# Mutating a minibinder against a MerR family regulator

The target is a MerR family transcriptional regulator from Micrococcaceae, possibly a single domain of it.

Target sequence: MSIQIENLTPSDLDQLVSTVDAAAAAGVHPQTVRQWKARGKLDPSGLDKYNRPLYKLVDVLRTEKETRYRR

Starting binder: EEDEERKGDEEDAKEIIKDQFDDFLDAVDDVLDDDSDDDDSSNADLKAELKKAVAELASVAKNISKNGKISVKDVMEFRKLLFKAEKLLDKLK

Predicted starting complex, target first:
Amino acid sequence: MSIQIENLTPSDLDQLVSTVDAAAAAGVHPQTVRQWKARGKLDPSGLDKYNRPLYKLVDVLRTEKETRYRR
Amino acid sequence: EEDEERKGDEEDAKEIIKDQFDDFLDAVDDVLDDDSDDDDSSNADLKAELKKAVAELASVAKNISKNGKISVKDVMEFRKLLFKAEKLLDKLK
């Protein structure tokens, strides 16, 4: 079945999340997400209307998985 | 061979969540399989709270695994519940 015009080609994983939401998704404190950004381990994929960073959820999950492995 | 990147993102997210839930269930099993244990009323309350958190997590994880698409809301709810449940588990160790 072909996909409709709203086809959701961007899955919900393409939806961008705030630092607080990224922290909740990663199971970490928001300060940890800010440190990931500052150290270049997690790059924002956009900005909100207040110029705050927004992230893709999958990037957040991958960064958390890599960080847990390296403990 | 370079056309697998975006589809892999969704599969990776599902796998990460499933692995975390399975690891969490194993840890819960160790704590709750104690036959009775300590009898401290604090521990009984904590175990009851943990069982409730496990049930909520199981419901969310099942929806994520069963659905063809992952929503940001579902992942955030799962991770918030997992974090809360891990704190409960730490108190019981």

Every structure here is computed, and every verdict on binding comes from a predicted score, not a measurement.

## The two contacting helices

What does I16->T do in the binder's first helix?

Prediction: The mutant is a poorer predicted binder than the starting design, which remains the current lead. I16 rests against target L61, R62 and K65, whereas the mutant cannot be placed reliably. Threonine is smaller and more polar, so it probably covers the leucine and the long carbon stems of the basic residues less well.

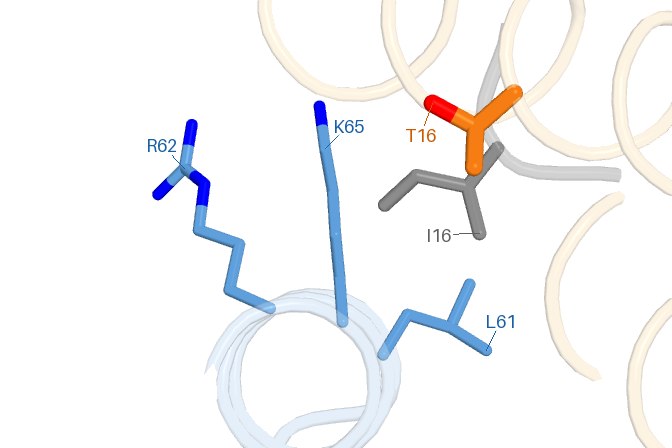
I16->T laid onto the earlier pose near target L61, R62 and K65, with the old side chain gray, the new one orange and target residues blue. Dashes in these pictures mark polar contacts in a single prediction; the text counts only contacts that most of the models share.

How do E10->K, S71->K and R79->H fare together?

Prediction: They are predicted to be harmless but no improvement, and are not kept. The lysines preserve the contacts with target L13 and D12, respectively. H79 loses the salt bridge to target E64 but retains the hydrogen bond to the backbone of target A25. New salt bridges, from binder D19 and E86 to target K65 and R68, may compensate.

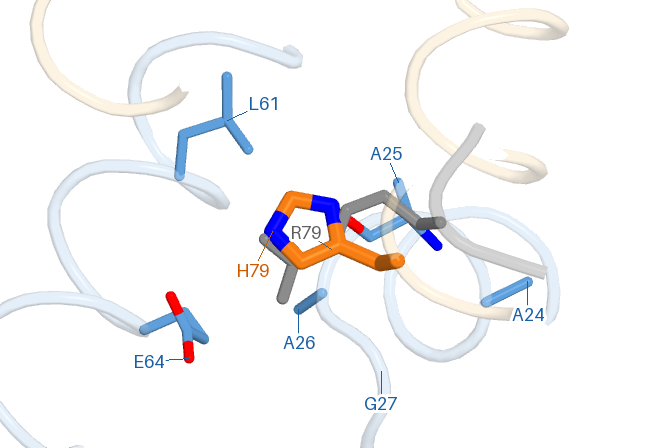
R79->H beside target A25, A26 and E64.

What follows from D9->M, D12->E and A13->L?

Prediction: The mutant scores about level with the current lead, which stays. Binder L13 reaches target L13, L57, V58 and L61, where alanine only grazed L61. Binder E12 keeps the salt bridge to target R62, but M9 forfeits its own, and the pose shifts. Added hydrophobic contact may be offsetting the lost charge pair.

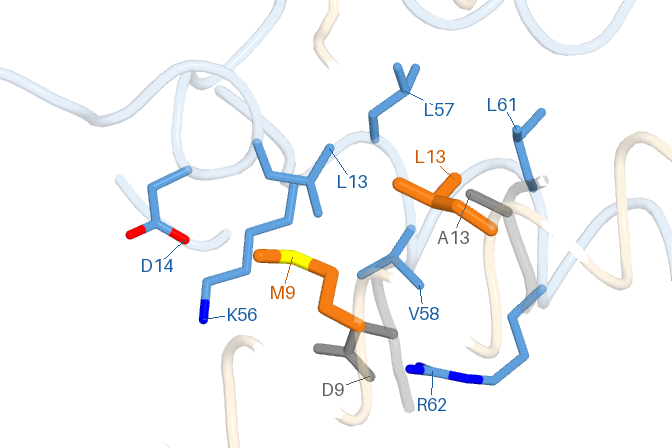
D9->M and A13->L among target L13, L57, V58, L61 and R62.

What happens with M76->K and R79->I in the third helix?

Prediction: The mutant is predicted to bind more weakly, with no dependable pose, and is dropped. M76 lay against target D21 and A25, while R79 bonded to the A25 backbone and to E64. Lysine brings charge beside an alanine, and isoleucine can make neither polar bond. Either mutation could be responsible.

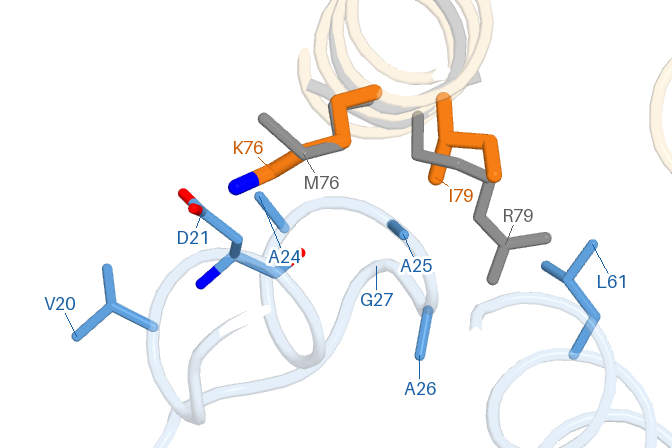
M76->K and R79->I laid onto the earlier pose near target D21, A24 and A25.

## Around target E64, K65 and R68

What comes of pairing Q20->H with I70->V?

Prediction: The pair is computed to be favorable, and this mutant becomes the current lead. Q20 hydrogen-bonded to target E64. H20 does so too, and also bonds to and lies against target R68, which gains a salt bridge from binder D23. In the loop, valine makes less contact with target L13 than isoleucine did. The richer polar network is a plausible cause, though neither mutation is tested alone.

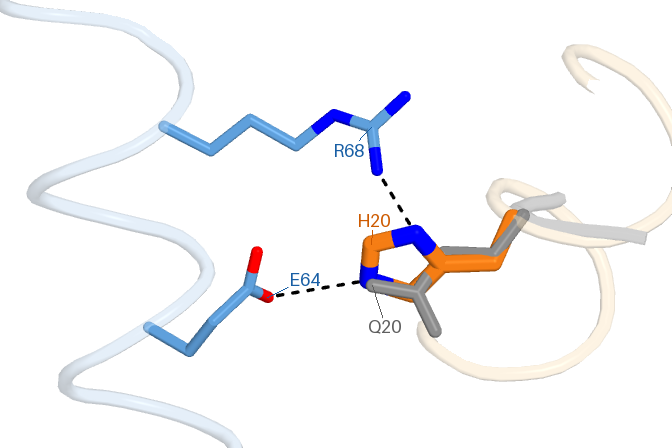
Q20->H next to target E64 and R68.

How does the combination I16->E, K73->I and R79->L perform?

Prediction: It is far inferior by the score and is discarded, with no trustworthy pose. Glutamate puts a charge where I16 covered target L61. Leucine cannot reproduce R79's bonds to target E64 and the backbone of A25 and A26. K73 only brushed target P10, so the other two mutations are likelier culprits.

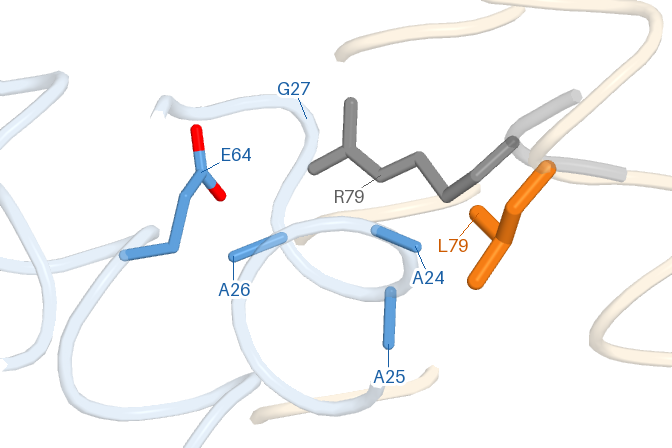
R79->L laid onto the earlier pose near target A25, A26 and E64.

What does the charge reversal E15->K do?

Prediction: This mutant is a better predicted binder and takes over as the current lead. The contacts do not explain why. E15 was only marginally in touch with target K65, and K15 has no lasting partner. Binder H20 even loses its hydrogen bonds to target E64 and R68, and binder D23 its salt bridge.

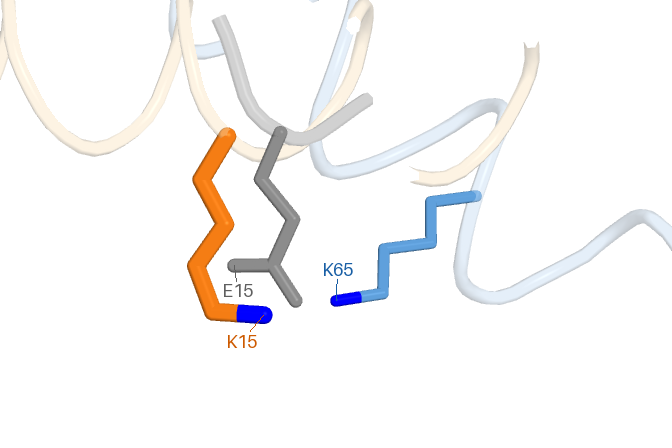
E15->K near target K65.

## The hydrophobic face and its rim

What is the effect of R6->A with V75->A?

Prediction: The mutant is predicted to bind much more weakly and is set aside, its position on the target uncertain. R6 merely skimmed target L13 and D14, whereas V75 sat against target A25 and L57. Trimming valine to alanine probably leaves a gap between those nonpolar side chains.

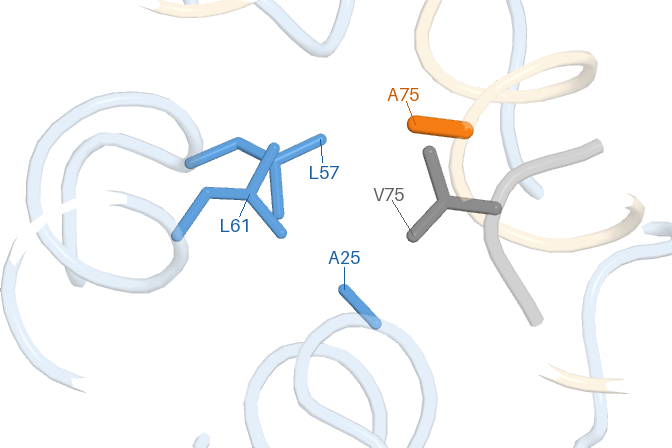
V75->A beside target A25, L57 and L61.

How do E86->D and L89->I affect the design?

Prediction: They are computed to be unfavorable, so the current lead stands. Neither position holds a steady target contact before or after. Elsewhere, binder H20 and D23 regain their polar bonds, while binder R79 loses its bonds to target A25 and E64. The effect seems indirect, and the loss at R79 may outweigh the gains.

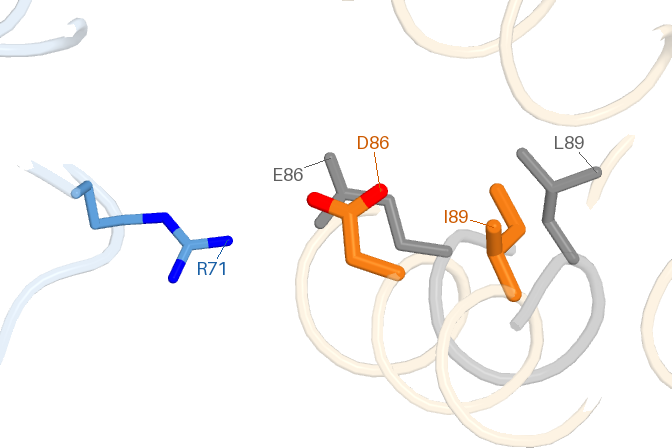
E86->D and L89->I near target R71.

What about R6->A together with D12->E?

Prediction: The pair is predicted to be harmless, without displacing the current lead. Binder E12 maintains the salt bridge to target R62 and reaches V58, while binder D9 loses its bridge to R62. A6 has no lasting contact. Since R6->A is tolerated here, V75->A probably caused the earlier large drop.

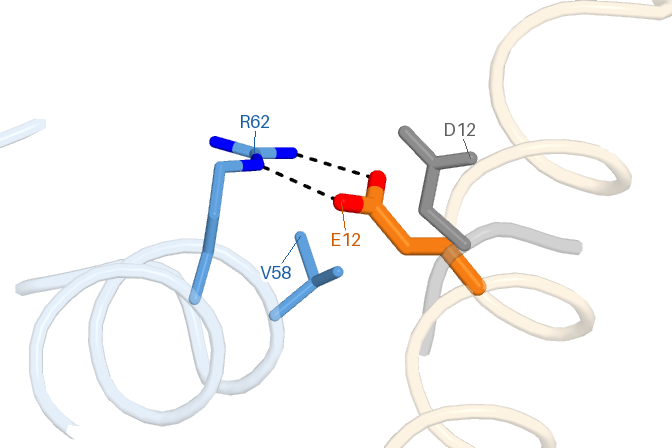
D12->E beside target V58 and R62.

What results from R6->H and I16->E?

Prediction: The mutant is a far poorer predicted binder, lacks a reliable pose and is not kept. R6 is peripheral, which points toward the loss of I16. Although target R62 and K65 are positive, this spot appears to need a hydrophobic side chain against their stems and L61, rather than an opposite charge.

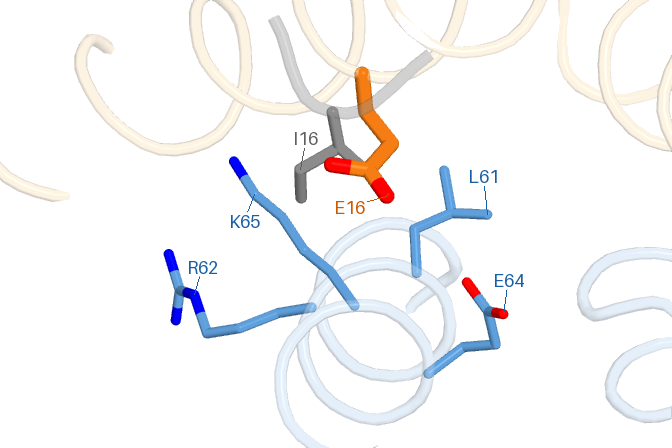
I16->E among target L61, R62, E64 and K65.

How does the binder respond to R6->M and V70->I?

Prediction: The pair is computed to be strongly unfavorable, leaving the current lead in place. M6 makes no steady contact. V70 lightly touched target L57, whereas the restored isoleucine meets target L13, as binder A13 now does too. Binder V72 loses contact with target Q15. These modest changes do not account for so large a drop.

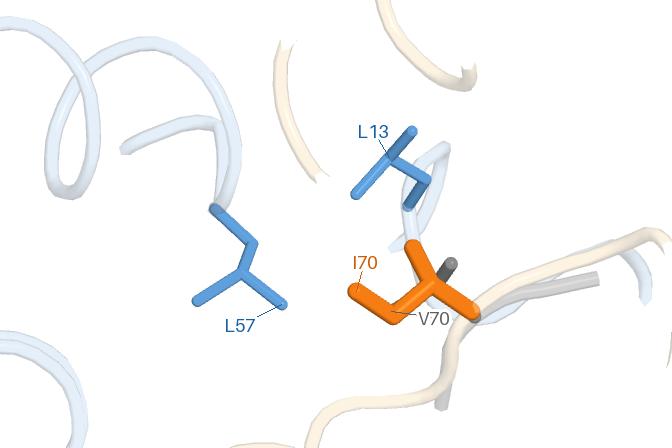
V70->I near target L13 and L57.

What do the hydrophobic swaps A13->M, I16->L and M76->F bring?

Prediction: The mutant is inferior by the score and is dropped. M13 reaches target L57 and V58, and F76 exchanges contact with target A24 for A25. L16 still meets target L61 and R62 but no longer K65, which pairs with binder D19. Shape may matter as well as hydrophobicity, though the three effects cannot be separated.

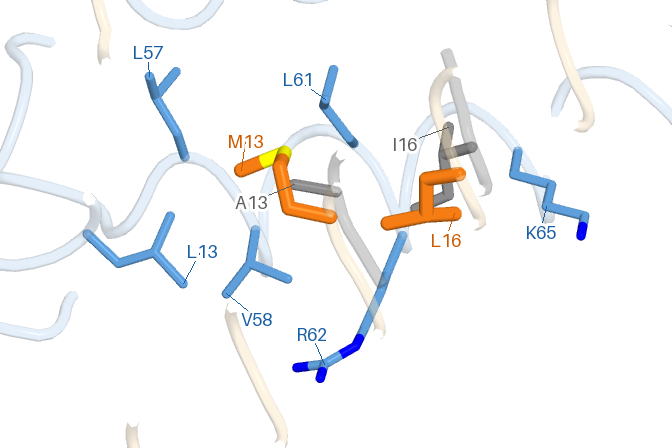
A13->M and I16->L facing target L57, V58, L61, R62 and K65.

## The third helix and its neighbors

What happens when V72->P accompanies R79->K?

Prediction: They are predicted to be very harmful, with no convincing pose, and neither is kept. V72 nestled against target Q15, V17 and L57, and proline may distort that fit by constraining the backbone. Lysine keeps the charge of R79 but lacks the broad guanidinium group suited to bonding both target E64 and the A25 backbone. The blame could lie with either.

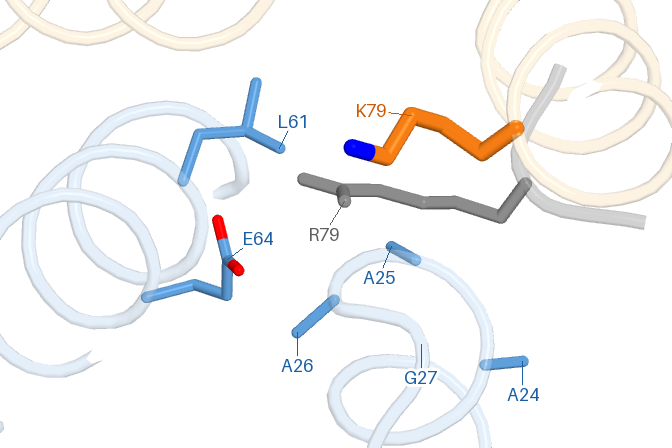
R79->K laid onto the earlier pose near target A25, A26, G27 and E64.

How do D9->N and V72->L compare with the current lead?

Prediction: This mutant is predicted to bind more weakly and is passed over. N9 replaces salt bridges to target K56 and R62 with a hydrogen bond to R62. L72, though larger than valine, keeps target V17 but loses Q15 and L57. Both weaker charge pairing and a poorer fit may contribute.

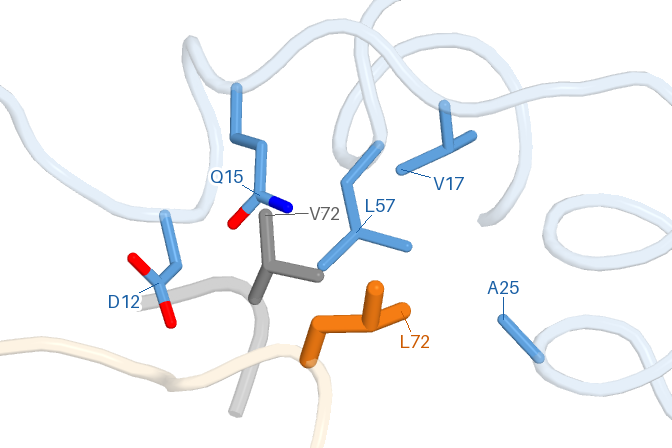
V72->L near target Q15, V17 and L57.

What is the outcome of H20->R, K69->Y and R79->F?

Prediction: The trio is computed to be unfavorable and is not carried forward. R20 gains a salt bridge to target E64 but brings positive charge close to target R68. Position 69 stays at the fringe, by target D12. F79 contacts target A25 and L61 without arginine's polar bonds, and binder V75 and M76 lose touch with target A25 and A24, respectively. Repulsion and lost bonds are both plausible costs.

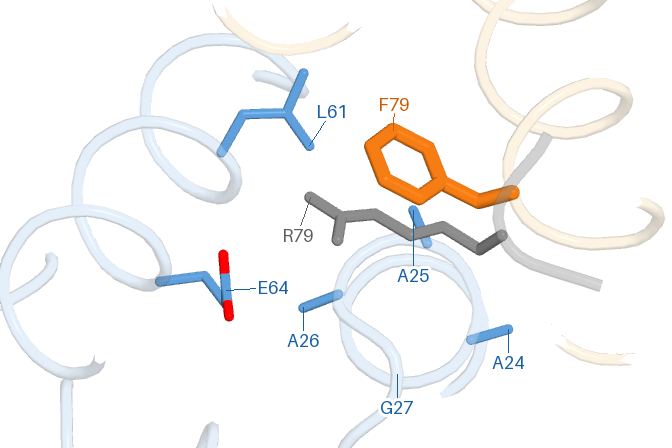
R79->F beside target A25, L61 and E64.

What do M76->I and K93->Q do?

Prediction: The mutant is superior by the score and becomes the current lead. Methionine lay against target D21 and A24, whereas isoleucine covers A24 and A25, a more uniformly nonpolar surface. Binder H20 also recovers its hydrogen bond to target R68, while binder V72 loses target Q15. Position 93 has no steady contact either way, making I76 the likelier contributor.

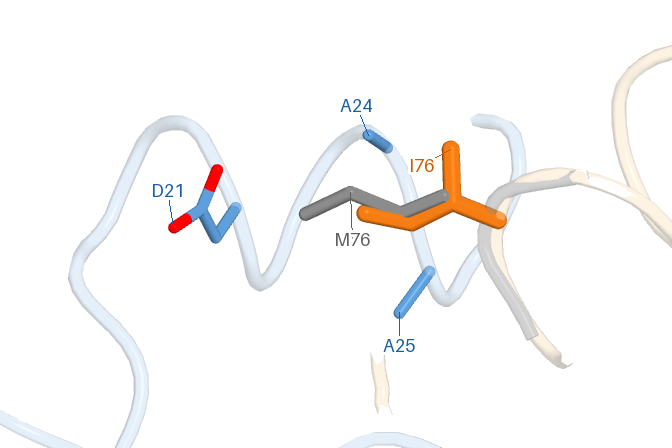
M76->I beside target D21, A24 and A25.

How does the set D12->E, F83->K and E86->D fare?

Prediction: The mutant is predicted to bind more tightly and becomes the current lead. Binder positions 83 and 86 had no steady partners. Now K83 hydrogen-bonds to the backbone of target G27, and D86 pairs with target R71. Binder E12 holds target R62 as binder D9 lets go of it, and binder K69 gains a bridge to target D14. Earlier mutants with D12->E or E86->D brought no gain, so K83, or the combination, may be decisive.

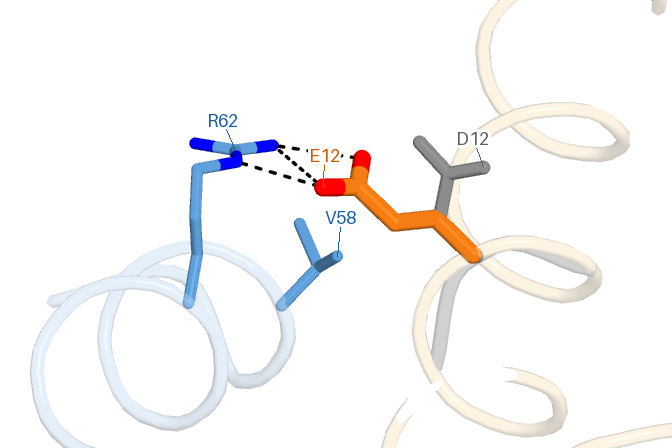
D12->E beside target V58 and R62, with the old binder laid onto the new pose.

## The whole interface

That last mutant is the best overall, a far better predicted binder than the start, with a confidently modelled interface. It carries D12->E, E15->K, Q20->H, I70->V, M76->I, F83->K, E86->D and K93->Q.

Final binder: EEDEERKGDEEEAKKIIKDHFDDFLDAVDDVLDDDSDDDDSSNADLKAELKKAVAELASVAKNISKNGKVSVKDVIEFRKLLKKADKLLDKLQ

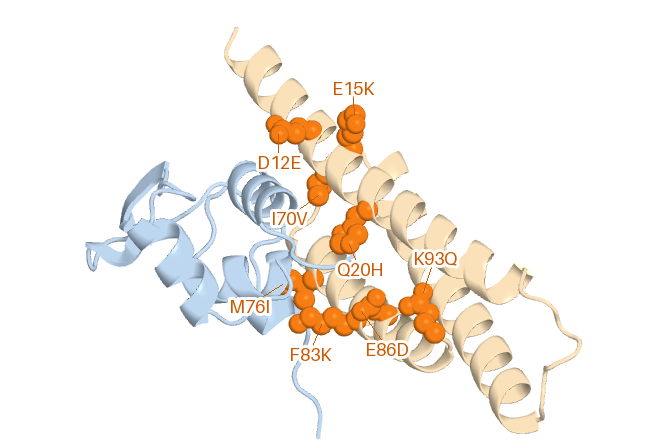
The final complex, with the target pale blue, the binder pale orange and side chains that differ from the start as orange spheres.

The predictions favor a hydrophobic center built from branched side chains. Binder I16 and I17 cover target L61, V72 and V75 meet target L57, and I76 lies over target A24 and A25.

Around it, they favor matched polar partners. Binder D9 and E12 pair with target K56 and R62, H20 bonds to target R68, and D86 and D90 pair with target R71. Binder R79 bonds to target E64 and the A25 backbone, and K83 to the backbone of target G27. At position 79, histidine is the only replacement seen in a mutant that holds its ground.

The predictions argue against polar or charged residues at binder position 16, shrinking V75, proline or leucine at 72, and nonpolar residues at 79. Apart from I16->T, these warnings come from combined mutations, so they remain inferences.